# Questions for an antibody facing a proline-rich loop

What stands out at this binding site is a proline, the first of two in a row, in a loop beside helices and strands. An antibody can meet it with flat, greasy side chains, but charged residues lie close by.

The target is an ABM domain-containing protein from Micrococcales: MPQPDVTVVRVVPQPGRTEAVLAVMREVVPIIHEEDGNLLYTVNVEANGDIWFVEKWASREHADRHGRESSVIPILVERTTHLMQGPPEIHSLVPVPIGGAKGAL

The starting antibody, given as its heavy and light variable domains: VH: QVQLVESGGGLVKPGGSLRLSCVSSGFTERPEYLSWVRQAPGGGLEWVANILWKYNIIYYVDSVKGRFTSSRDNTKNSLFLQLNSLRAEDTGIYYCTRTSDRSDNWGQGTLVTVSS VL: DVVLTQSPLSLPVILGQPASISCRSSQSLLRSNGNTYLNWFQQRPGQSPRRLIYKVSNRDSGVPERFSGSGSGTDFTLEISRVEAEDVGIYYCMQSVNPISTFGQGTKVEIK

Computed backbone of the complex, before any changes:
Amino acid sequence: MPQPDVTVVRVVPQPGRTEAVLAVMREVVPIIHEEDGNLLYTVNVEANGDIWFVEKWASREHADRHGRESSVIPILVERTTHLMQGPPEIHSLVPVPIGGAKGAL
Amino acid sequence: QVQLVESGGGLVKPGGSLRLSCVSSGFTERPEYLSWVRQAPGGGLEWVANILWKYNIIYYVDSVKGRFTSSRDNTKNSLFLQLNSLRAEDTGIYYCTRTSDRSDNWGQGTLVTVSS
Amino acid sequence: DVVLTQSPLSLPVILGQPASISCRSSQSLLRSNGNTYLNWFQQRPGQSPRRLIYKVSNRDSGVPERFSGSGSGTDFTLEISRVEAEDVGIYYCMQSVNPISTFGQGTKVEIK
Repeated sequence: MPQPDVTVVRVVPQPGRTEAVLAVMREVVPIIHEEDGNLLYTVNVEANGDIWFVEKWASREHADRHGRESSVIPILVERTTHLMQGPPEIHSLVPVPIGGAKGAL
Repeated sequence: QVQLVESGGGLVKPGGSLRLSCVSSGFTERPEYLSWVRQAPGGGLEWVANILWKYNIIYYVDSVKGRFTSSRDNTKNSLFLQLNSLRAEDTGIYYCTRTSDRSDNWGQGTLVTVSS
Repeated sequence: DVVLTQSPLSLPVILGQPASISCRSSQSLLRSNGNTYLNWFQQRPGQSPRRLIYKVSNRDSGVPERFSGSGSGTDFTLEISRVEAEDVGIYYCMQSVNPISTFGQGTKVEIK
């Protein structure tokens, strides 16, 4: 069985632009949920307005394919790059489930 | 040992084209960024293209937008830079770079000379 | 665009003595994650650039302890505590806060 991938991404919107980024995410996240091997894709807002994505994919290969081939990526680039202070911060993680359901993402 | 090797530089007239290649070897981890950086004859360094590896998102410096295009072939561990509509100001040594975690690796560079 | 201004642009040094290079940024290099994205590069004669310092003060692997970085906000400094002959070359500061990075103009370090 391939190991699941957990990816955490942080983006930093320009001041006052968090809702504009979220509006784009509301359009594209349902598309991402239909992509092969997506097990979780969540959008979380930090108090300072930064946005965190917590993602789970069936394997690292599925996560890599999403990044390389998803039709969503060009849409995000076109519509959100000018709303950001800088590039996304990306962490590809190996889950270490501890305990039962509460220790698994 | 990790290595980056650029090739494809040469002498070309203004308006001409070149295709640069960068082949990587010996790396065991995925990079965070791949990049093209050029150095003018006077020593100045300029970031030309920055490629976010995971999403293949490519950022270009304004002076090359519409003229230069970067691309990848992961099966050959290769990064490319297509240089079109070349101008004298594009003359320089072109380096590829690879950043992975807290590491930073540069090739030896390939010389592009744009002259009448 | 973020403009980095180095001072001095030419720095004659004496072997065994300290040397210092300043870099000033036109805007803050601090991200909301608390990190400041100012880096220092060295280019020895005939060689490719090599990163010495990332995030203001962190030395890259294999970089001698005589190199140190400091600063905050928009003002940054690279120090060489005791200059060695191999330290000859051009030193650049570089910001990586934006998707396309920018370099300072460079400081040429030469032995007197």

That proline is P87. Around it lie the loop residues M84, Q85, G86 and P88, the hydrophobic I73, V77 and I90, and the charged R10, D50, D64 and E89. Binder residues carry the prefix H: or L: for heavy or light chain, numbered straight along each chain; residues without a prefix belong to the target. Structures and binding effects alike are computed, the effects judged by how a model rates each interface, and none is measured.

At the start, H:L52, H:K54, H:Y55 and H:I57 cover the hydrophobic patch, H:R30 pairs with D64, L:S32 bonds to R10, and L:P99 rests on P87. Each variant below is compared with the current lead, which at first is this starting design.

## 1. H:I57→Y, L:N33→D and L:V97→T

What if H:I57, in CDR-H2, becomes a larger aromatic, while L:N33 in CDR-L1 gains a negative charge and L:V97 in CDR-L3 turns polar?

Prediction: this variant is predicted to impair binding severely, so the starting design remains the current lead. There, H:I57 lies against V77, L:N33 grazes R10 and E89, and L:V97 grazes P87. The model finds no reliable placement for the variant, so its new contacts cannot be read. Tyrosine's extra bulk may suit the spot by V77 poorly, but the three changes are not separated.

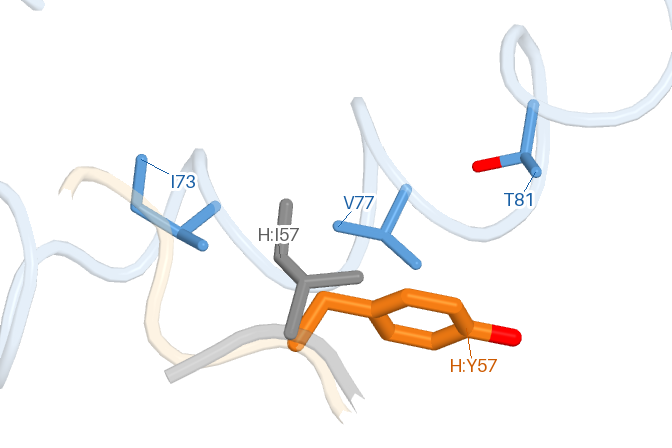
H:I57→Y near I73, V77 and T81, with the old side chain gray, the new one orange and the target's residues blue. In every panel, a dashed line is a polar contact in that particular model; the text counts only contacts that most of the models share.

## 2. H:K54→Y, L:V97→L and L:P99→M

Can H:K54, in CDR-H2, give way to an aromatic while L:V97 and L:P99, both in CDR-L3, become longer hydrophobics?

Prediction: the modelled interface neither improves nor deteriorates noticeably, and the lead is kept. H:K54 touches only I90, whereas H:Y54 reaches T7, A63, H66, G67 and I90 and hydrogen-bonds to the backbone of A63. L:M99 adds G86 to the old contact with P87, and L:L97 still only skims the loop. The contacts do not explain why so much added surface brings no predicted gain.

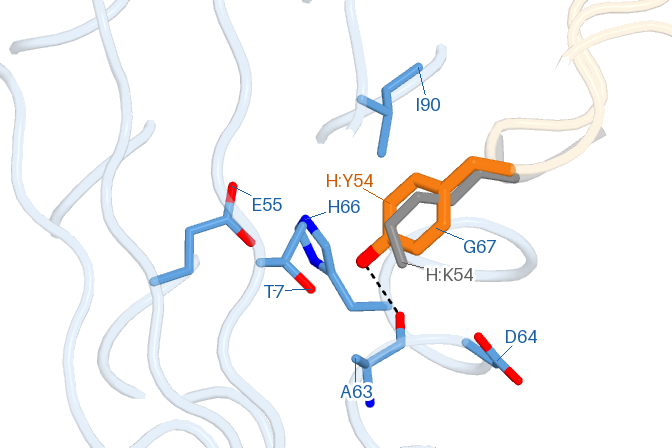
H:K54→Y among T7, E55, A63, D64, H66, G67 and I90.

## 3. H:Y33→V and L:R31→H

What follows when H:Y33, in CDR-H1, loses its ring and L:R31, in CDR-L1, becomes histidine?

Prediction: predicted affinity falls steeply, and the starting design stays in front. H:Y33 lies near P87 and P88, and L:R31 near G86 and P87, both making only light contact. The model gives the variant no trustworthy pose. Losing an aromatic surface beside the prolines is a plausible cause, though the histidine change may share the blame.

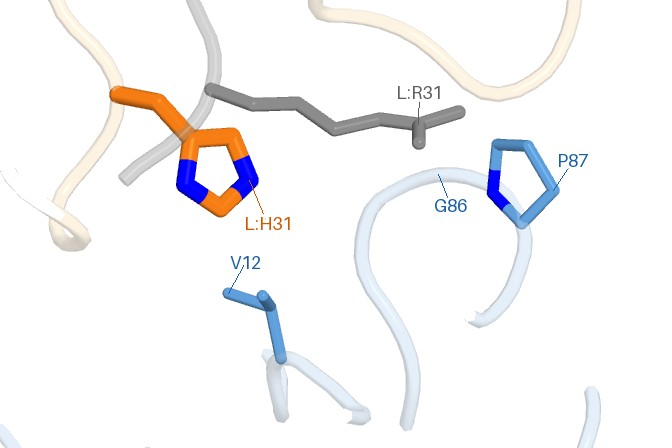
L:R31→H near V12, G86 and P87.

## 4. H:Y33→V and H:L52→F

Could a phenylalanine at H:L52, in CDR-H2, make up for a valine at H:Y33?

Prediction: this variant is predicted to diminish binding greatly, and the lead does not move. H:L52 rests on P88 and I90, next to the light contact H:Y33 makes with the prolines. No dependable arrangement emerges for the pair. Phenylalanine is still hydrophobic but bulkier, so size may matter at position 52; the valine prevents a firm conclusion.

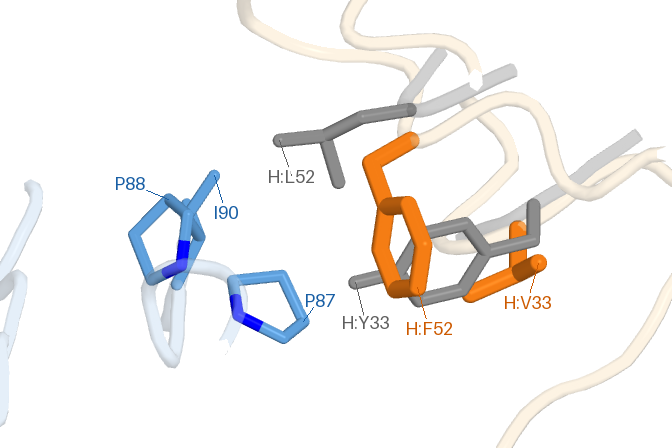
H:L52→F and H:Y33→V near P87, P88 and I90.

## 5. H:L52→I and L:P99→M

Is isoleucine, equal in size to leucine but branched differently, acceptable at H:L52 when L:P99 also becomes methionine?

Prediction: the modelled interface deteriorates clearly, so the starting design is retained. H:I52 keeps P88 but loses I90, while L:M99 touches G86 as well as P87. Elsewhere H:K54 gains a salt bridge with E55 and H:Y33 a hydrogen bond to the backbone of P88, yet H:Y55 lets go of G67. The lost hydrophobic contact with I90 may outweigh these gains, though L:P99→M is not ruled out as a contributor.

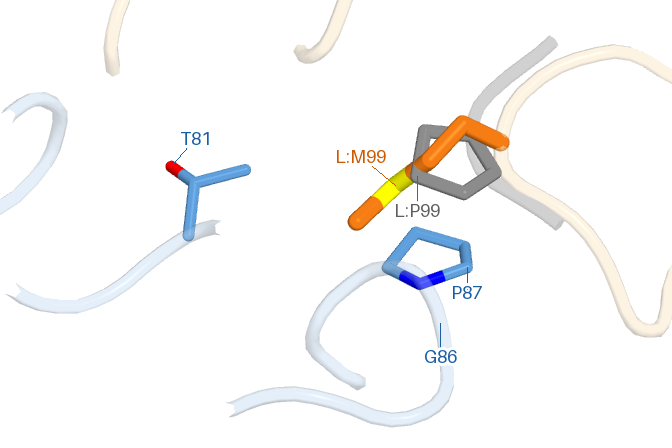
L:P99→M beside T81, G86 and P87.

## 6. H:L52→E and L:N33→P

What if H:L52 takes a negative charge and L:N33 becomes a rigid proline?

Prediction: binding is predicted to be badly impaired, and the lead is unchanged. The leucine sits on P88 and I90, and L:N33 skims R10 and E89. With both changes the model cannot settle on a pose. A charged glutamate is a poor match for a hydrophobic contact, which is a likely reason, but the proline is a second suspect.

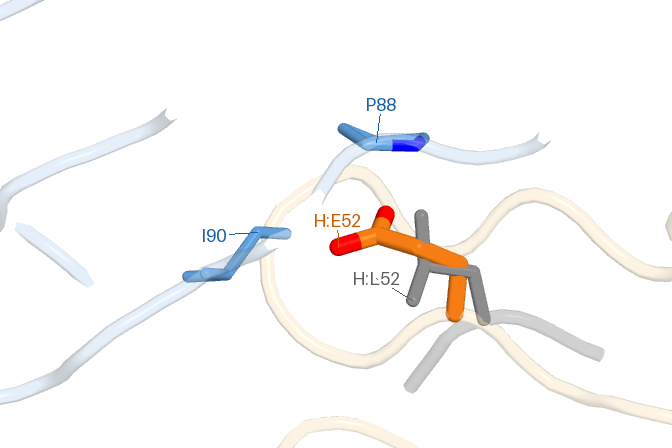
H:L52→E facing P88 and I90.

## 7. H:L52→V and H:K54→L

Can the two hydrophobic-patch neighbors in CDR-H2 be exchanged for a smaller and a greasier residue?

Prediction: predicted affinity falls heavily, leaving the starting design in the lead. H:L52 covers P88 and I90, and H:K54 also leans on I90. The variant has no pose worth reading. Valine is shorter than leucine and may fill less of the space, while leucine at 54 gives up a positive charge; either could contribute.

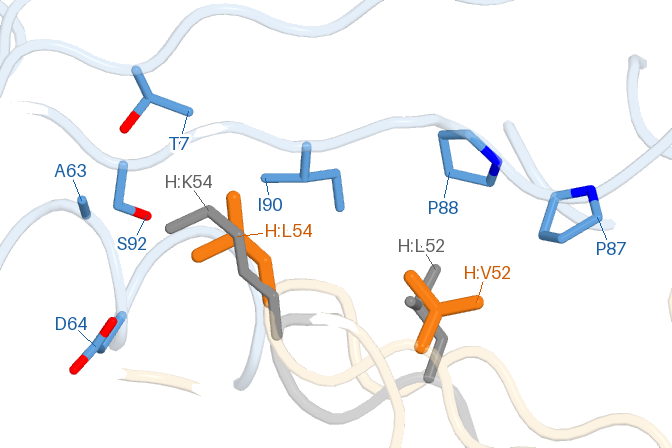
H:K54→L and H:L52→V near T7, A63, D64, P87, P88, I90 and S92.

## 8. H:L52→V, H:Y59→W and L:R31→K

Does valine at H:L52 fare differently beside a larger aromatic at H:Y59, in CDR-H2, and a lysine at L:R31?

Prediction: the modelled interface deteriorates drastically, and the lead holds. H:Y59 makes slight contact with P87 and P88, and L:R31 with G86 and P87. Again the new contacts are too uncertain to interpret. The shorter valine is a possible cause, since it accompanies a steep predicted loss once more, but it has never been tried alone.

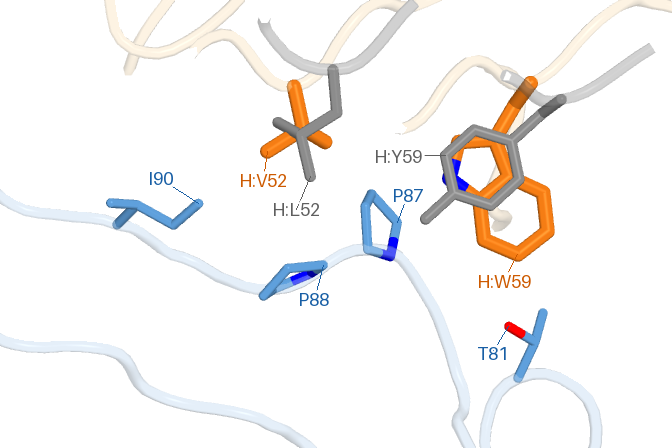
H:L52→V and H:Y59→W near T81, P87, P88 and I90.

## 9. H:K54→S, H:Y55→Q and L:S32→N

How much depends on H:K54 and H:Y55 in CDR-H2, when both become shorter or more polar and L:S32 in CDR-L1 becomes asparagine?

Prediction: this variant is predicted to diminish binding severely, and the starting design is kept. H:Y55 spreads over G67, I73 and I90, H:K54 touches I90, and L:S32 bonds to R10, partly through its backbone. No reliable pose replaces them. Removing the aromatic ring from a hydrophobic patch is a reasonable explanation, though not an isolated one.

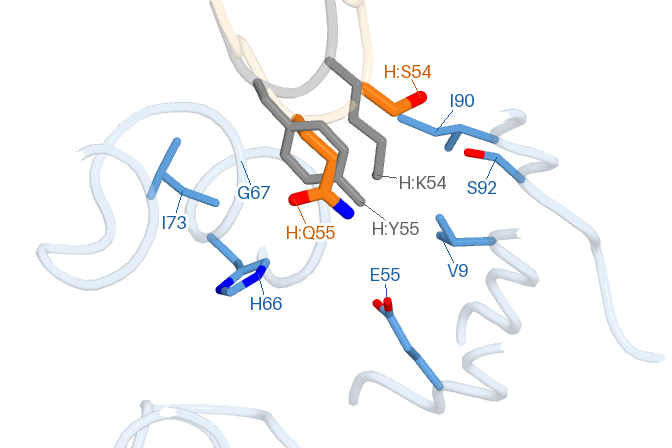
H:Y55→Q and H:K54→S near V9, E55, H66, G67, I73, I90 and S92.

## 10. H:Y33→W, H:K54→R and L:P99→F

What if H:Y33 and L:P99 both become large aromatics, while H:K54 keeps its charge as arginine?

Prediction: the modelled interface improves plainly, and this variant becomes the current lead. H:W33 now rests on P87, which H:Y33 only skimmed. L:F99 extends from P87 to T81, M84, Q85 and G86, H:R54 keeps I90, and H:Y59 gains P87. H:R30 loses its hydrogen bond to S92. Broader aromatic contact around the proline probably helps, but the three changes share the credit.

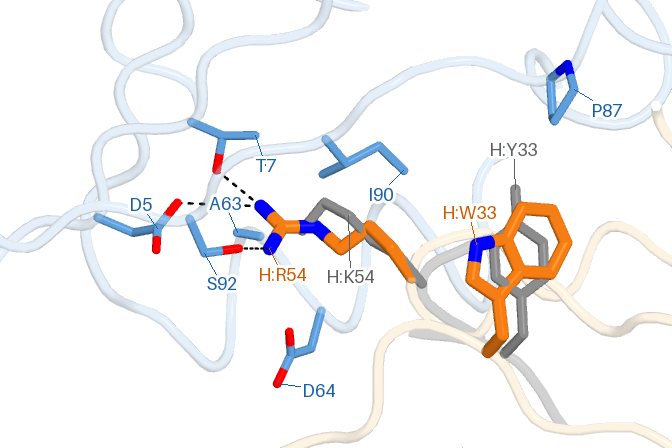
H:K54→R and H:Y33→W near D5, T7, A63, D64, P87, I90 and S92.

## 11. H:Y59→R, L:S32→E and L:N33→Y

With the new lead in hand, can H:Y59 become charged, L:S32 acidic and L:N33 aromatic?

Prediction: predicted affinity falls sharply, so the lead from the previous variant stays. In it H:Y59 lies on P87, L:S32 hydrogen-bonds to D50, and L:N33 to E89. The model offers no dependable pose for the replacements. Glutamate would bring a negative charge towards the acidic D50, a likely source of repulsion, though all three changes could do harm.

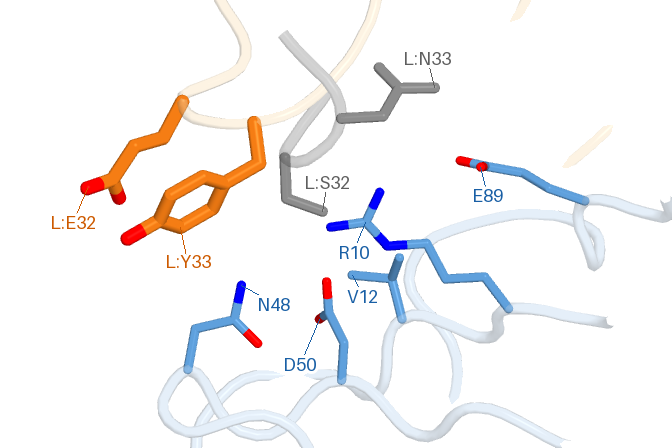
L:N33→Y and L:S32→E laid onto the earlier design's pose, near R10, V12, N48, D50 and E89.

## 12. H:R30→N and L:N98→G

Is the charge at H:R30, in CDR-H1, needed, and can L:N98, in CDR-L3, shrink to glycine?

Prediction: this variant is predicted to boost binding plainly and becomes the current lead. H:R30 had a salt bridge with D64 but also sat against the like-charged R60; H:N30 makes no lasting contact. L:G98 still only skims Q85, G86 and P87. Relief from repulsion by R60 may outweigh the lost salt bridge, although the glycine change is not tested separately.

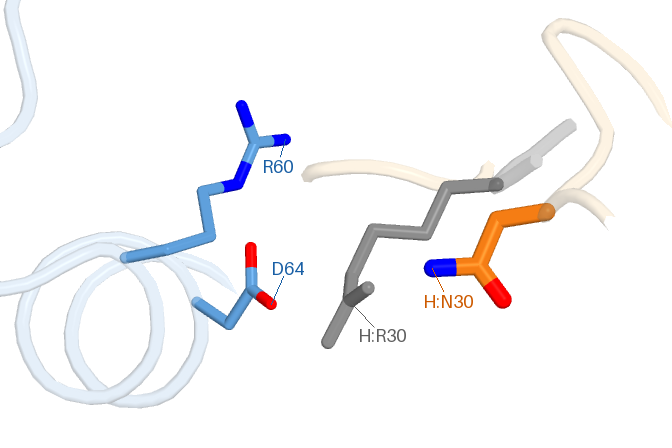
H:R30→N near R60 and D64.

## 13. H:W53→Y, H:S100→N and H:R102→P

Do changes matter at H:W53 in CDR-H2 and at H:S100 and H:R102 in CDR-H3, where the binder does not steadily touch the target?

Prediction: binding is predicted to improve plainly, and all three changes are carried forward in the new lead. None of these residues holds a steady target contact before or after. The contacts therefore do not explain the gain, and no single change can be credited.

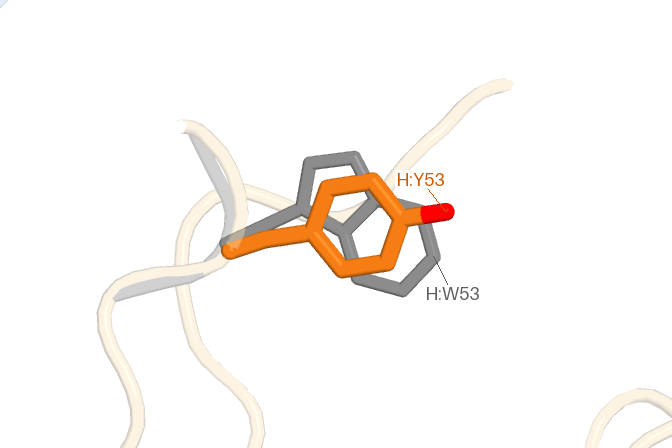
H:W53→Y, with no target residue close enough to be drawn.

## 14. H:L52→P, H:R54→Q and H:I57→V

Can three contact residues in CDR-H2 be altered together, with proline, an uncharged glutamine and a smaller valine?

Prediction: the modelled interface deteriorates very strongly, and the lead is untouched. H:P52 loses P88 and I90. H:Q54 keeps I90 and S92 but gives up its hydrogen bond to T7 and salt bridge with D64, and H:V57 keeps V77 but not I73. H:N56 gains contacts with G67 and R68. Lost hydrophobic cover and lost charge pairing both plausibly contribute.

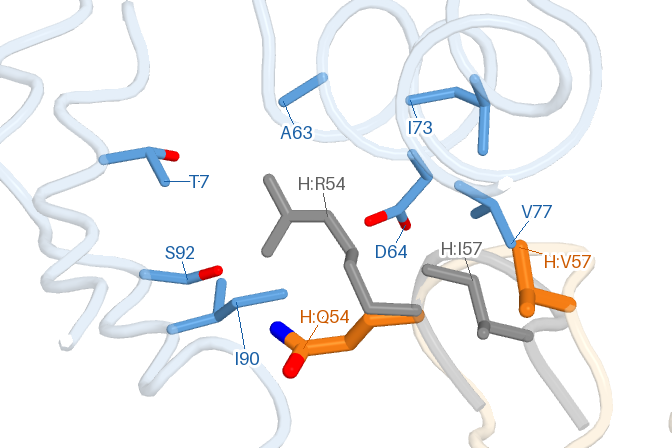
H:R54→Q and H:I57→V near T7, A63, D64, I73, V77, I90 and S92.

## 15. H:L52→I, L:R31→I and L:N33→I

What if isoleucine replaces a leucine and two polar CDR-L1 residues at once?

Prediction: this variant is predicted to impair binding clearly, so the lead remains. H:I52 again keeps P88 and loses I90. L:I31 moves to V12, giving up its salt bridge with E89 and hydrogen bond to the backbone of P87; L:I33 loses its bond to E89. L:N35 picks up E89 and H:R54 gains D5, but this seems not to compensate. Isoleucine cannot supply the charge that pairs with E89.

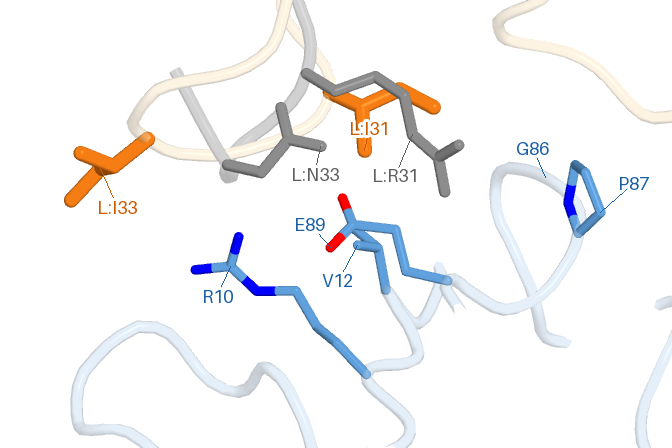
L:R31→I and L:N33→I near R10, V12, G86, P87 and E89.

## 16. L:R31→G, L:S32→R and L:F99→Y

Can the positive charge shift from L:R31 to L:S32 while L:F99 gains a hydroxyl group?

Prediction: predicted affinity falls plainly, and the lead is kept. L:G31 loses every contact with P87 and E89. L:R32 gains a salt bridge with D50 but no longer bonds to R10 through its backbone. L:Y99 hydrogen-bonds to the backbones of T81 and G86, yet loses M84. The added polar bonds do not make up the difference, perhaps because the charge at 31 is gone.

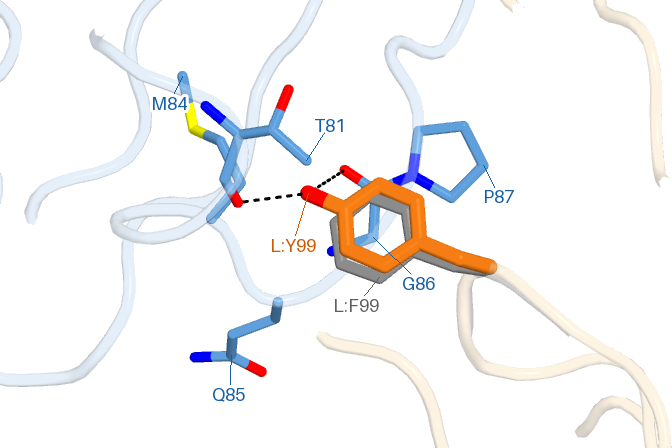
L:F99→Y near T81, M84, Q85, G86 and P87.

## 17. H:Y55→H, L:S32→G and L:F99→K

What if H:Y55 becomes a smaller ring, L:S32 loses its side chain and L:F99 becomes a flexible, charged lysine?

Prediction: binding is predicted to diminish drastically, and the lead stands. H:Y55 covers G67, I73 and I90, L:S32 bonds to R10 and D50, and L:F99 spans T81 to P87. The variant yields no pose clear enough to compare. Swapping a broad aromatic for a charged chain beside this loop is a likely weakness, but not the only one possible.

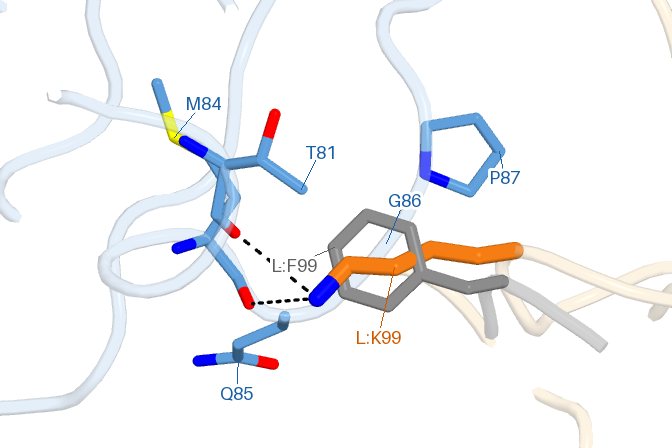
L:F99→K near T81, M84, Q85, G86 and P87.

## What does this target want from a binder?

The best design overall is the lead formed by H:W53→Y, H:S100→N and H:R102→P, built on the two earlier improvements. It is predicted to bind far better than the start: VH: QVQLVESGGGLVKPGGSLRLSCVSSGFTENPEWLSWVRQAPGGGLEWVANILYRYNIIYYVDSVKGRFTSSRDNTKNSLFLQLNSLRAEDTGIYYCTRTNDPSDNWGQGTLVTVSS VL: DVVLTQSPLSLPVILGQPASISCRSSQSLLRSNGNTYLNWFQQRPGQSPRRLIYKVSNRDSGVPERFSGSGSGTDFTLEISRVEAEDVGIYYCMQSVGFISTFGQGTKVEIK

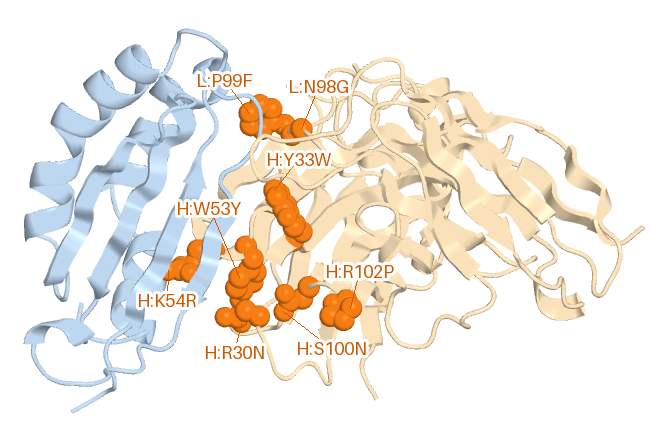
The whole final complex, target pale blue and binder pale orange, with side chains that differ from the start shown as orange spheres.

The predictions favor aromatic side chains around P87: tryptophan at H:33, tyrosine at H:59 and phenylalanine at L:99. Valine at H:33 and lysine at L:99 appear only in losing variants.

On the hydrophobic patch, leucine at H:52 looks best for P88 and I90; every replacement tried there accompanies a predicted loss, though always alongside other changes. Tyrosine at H:55 and isoleucine at H:57 also look worth keeping.

At H:54, arginine joins I90 to T7, S92 and D64. Tyrosine there is roughly neutral in its one combination, so charge is favored rather than proven essential. On the light chain, arginine at 31, serine at 32 and asparagine at 33 serve E89, D50 and R10, and none of their replacements appears in an improved variant.

What to avoid is charge or lost bulk on the hydrophobic patch, acid near D50, and possibly a positive charge at H:30 beside R60. Positions away from the target deserve attention too, even when contacts cannot say why.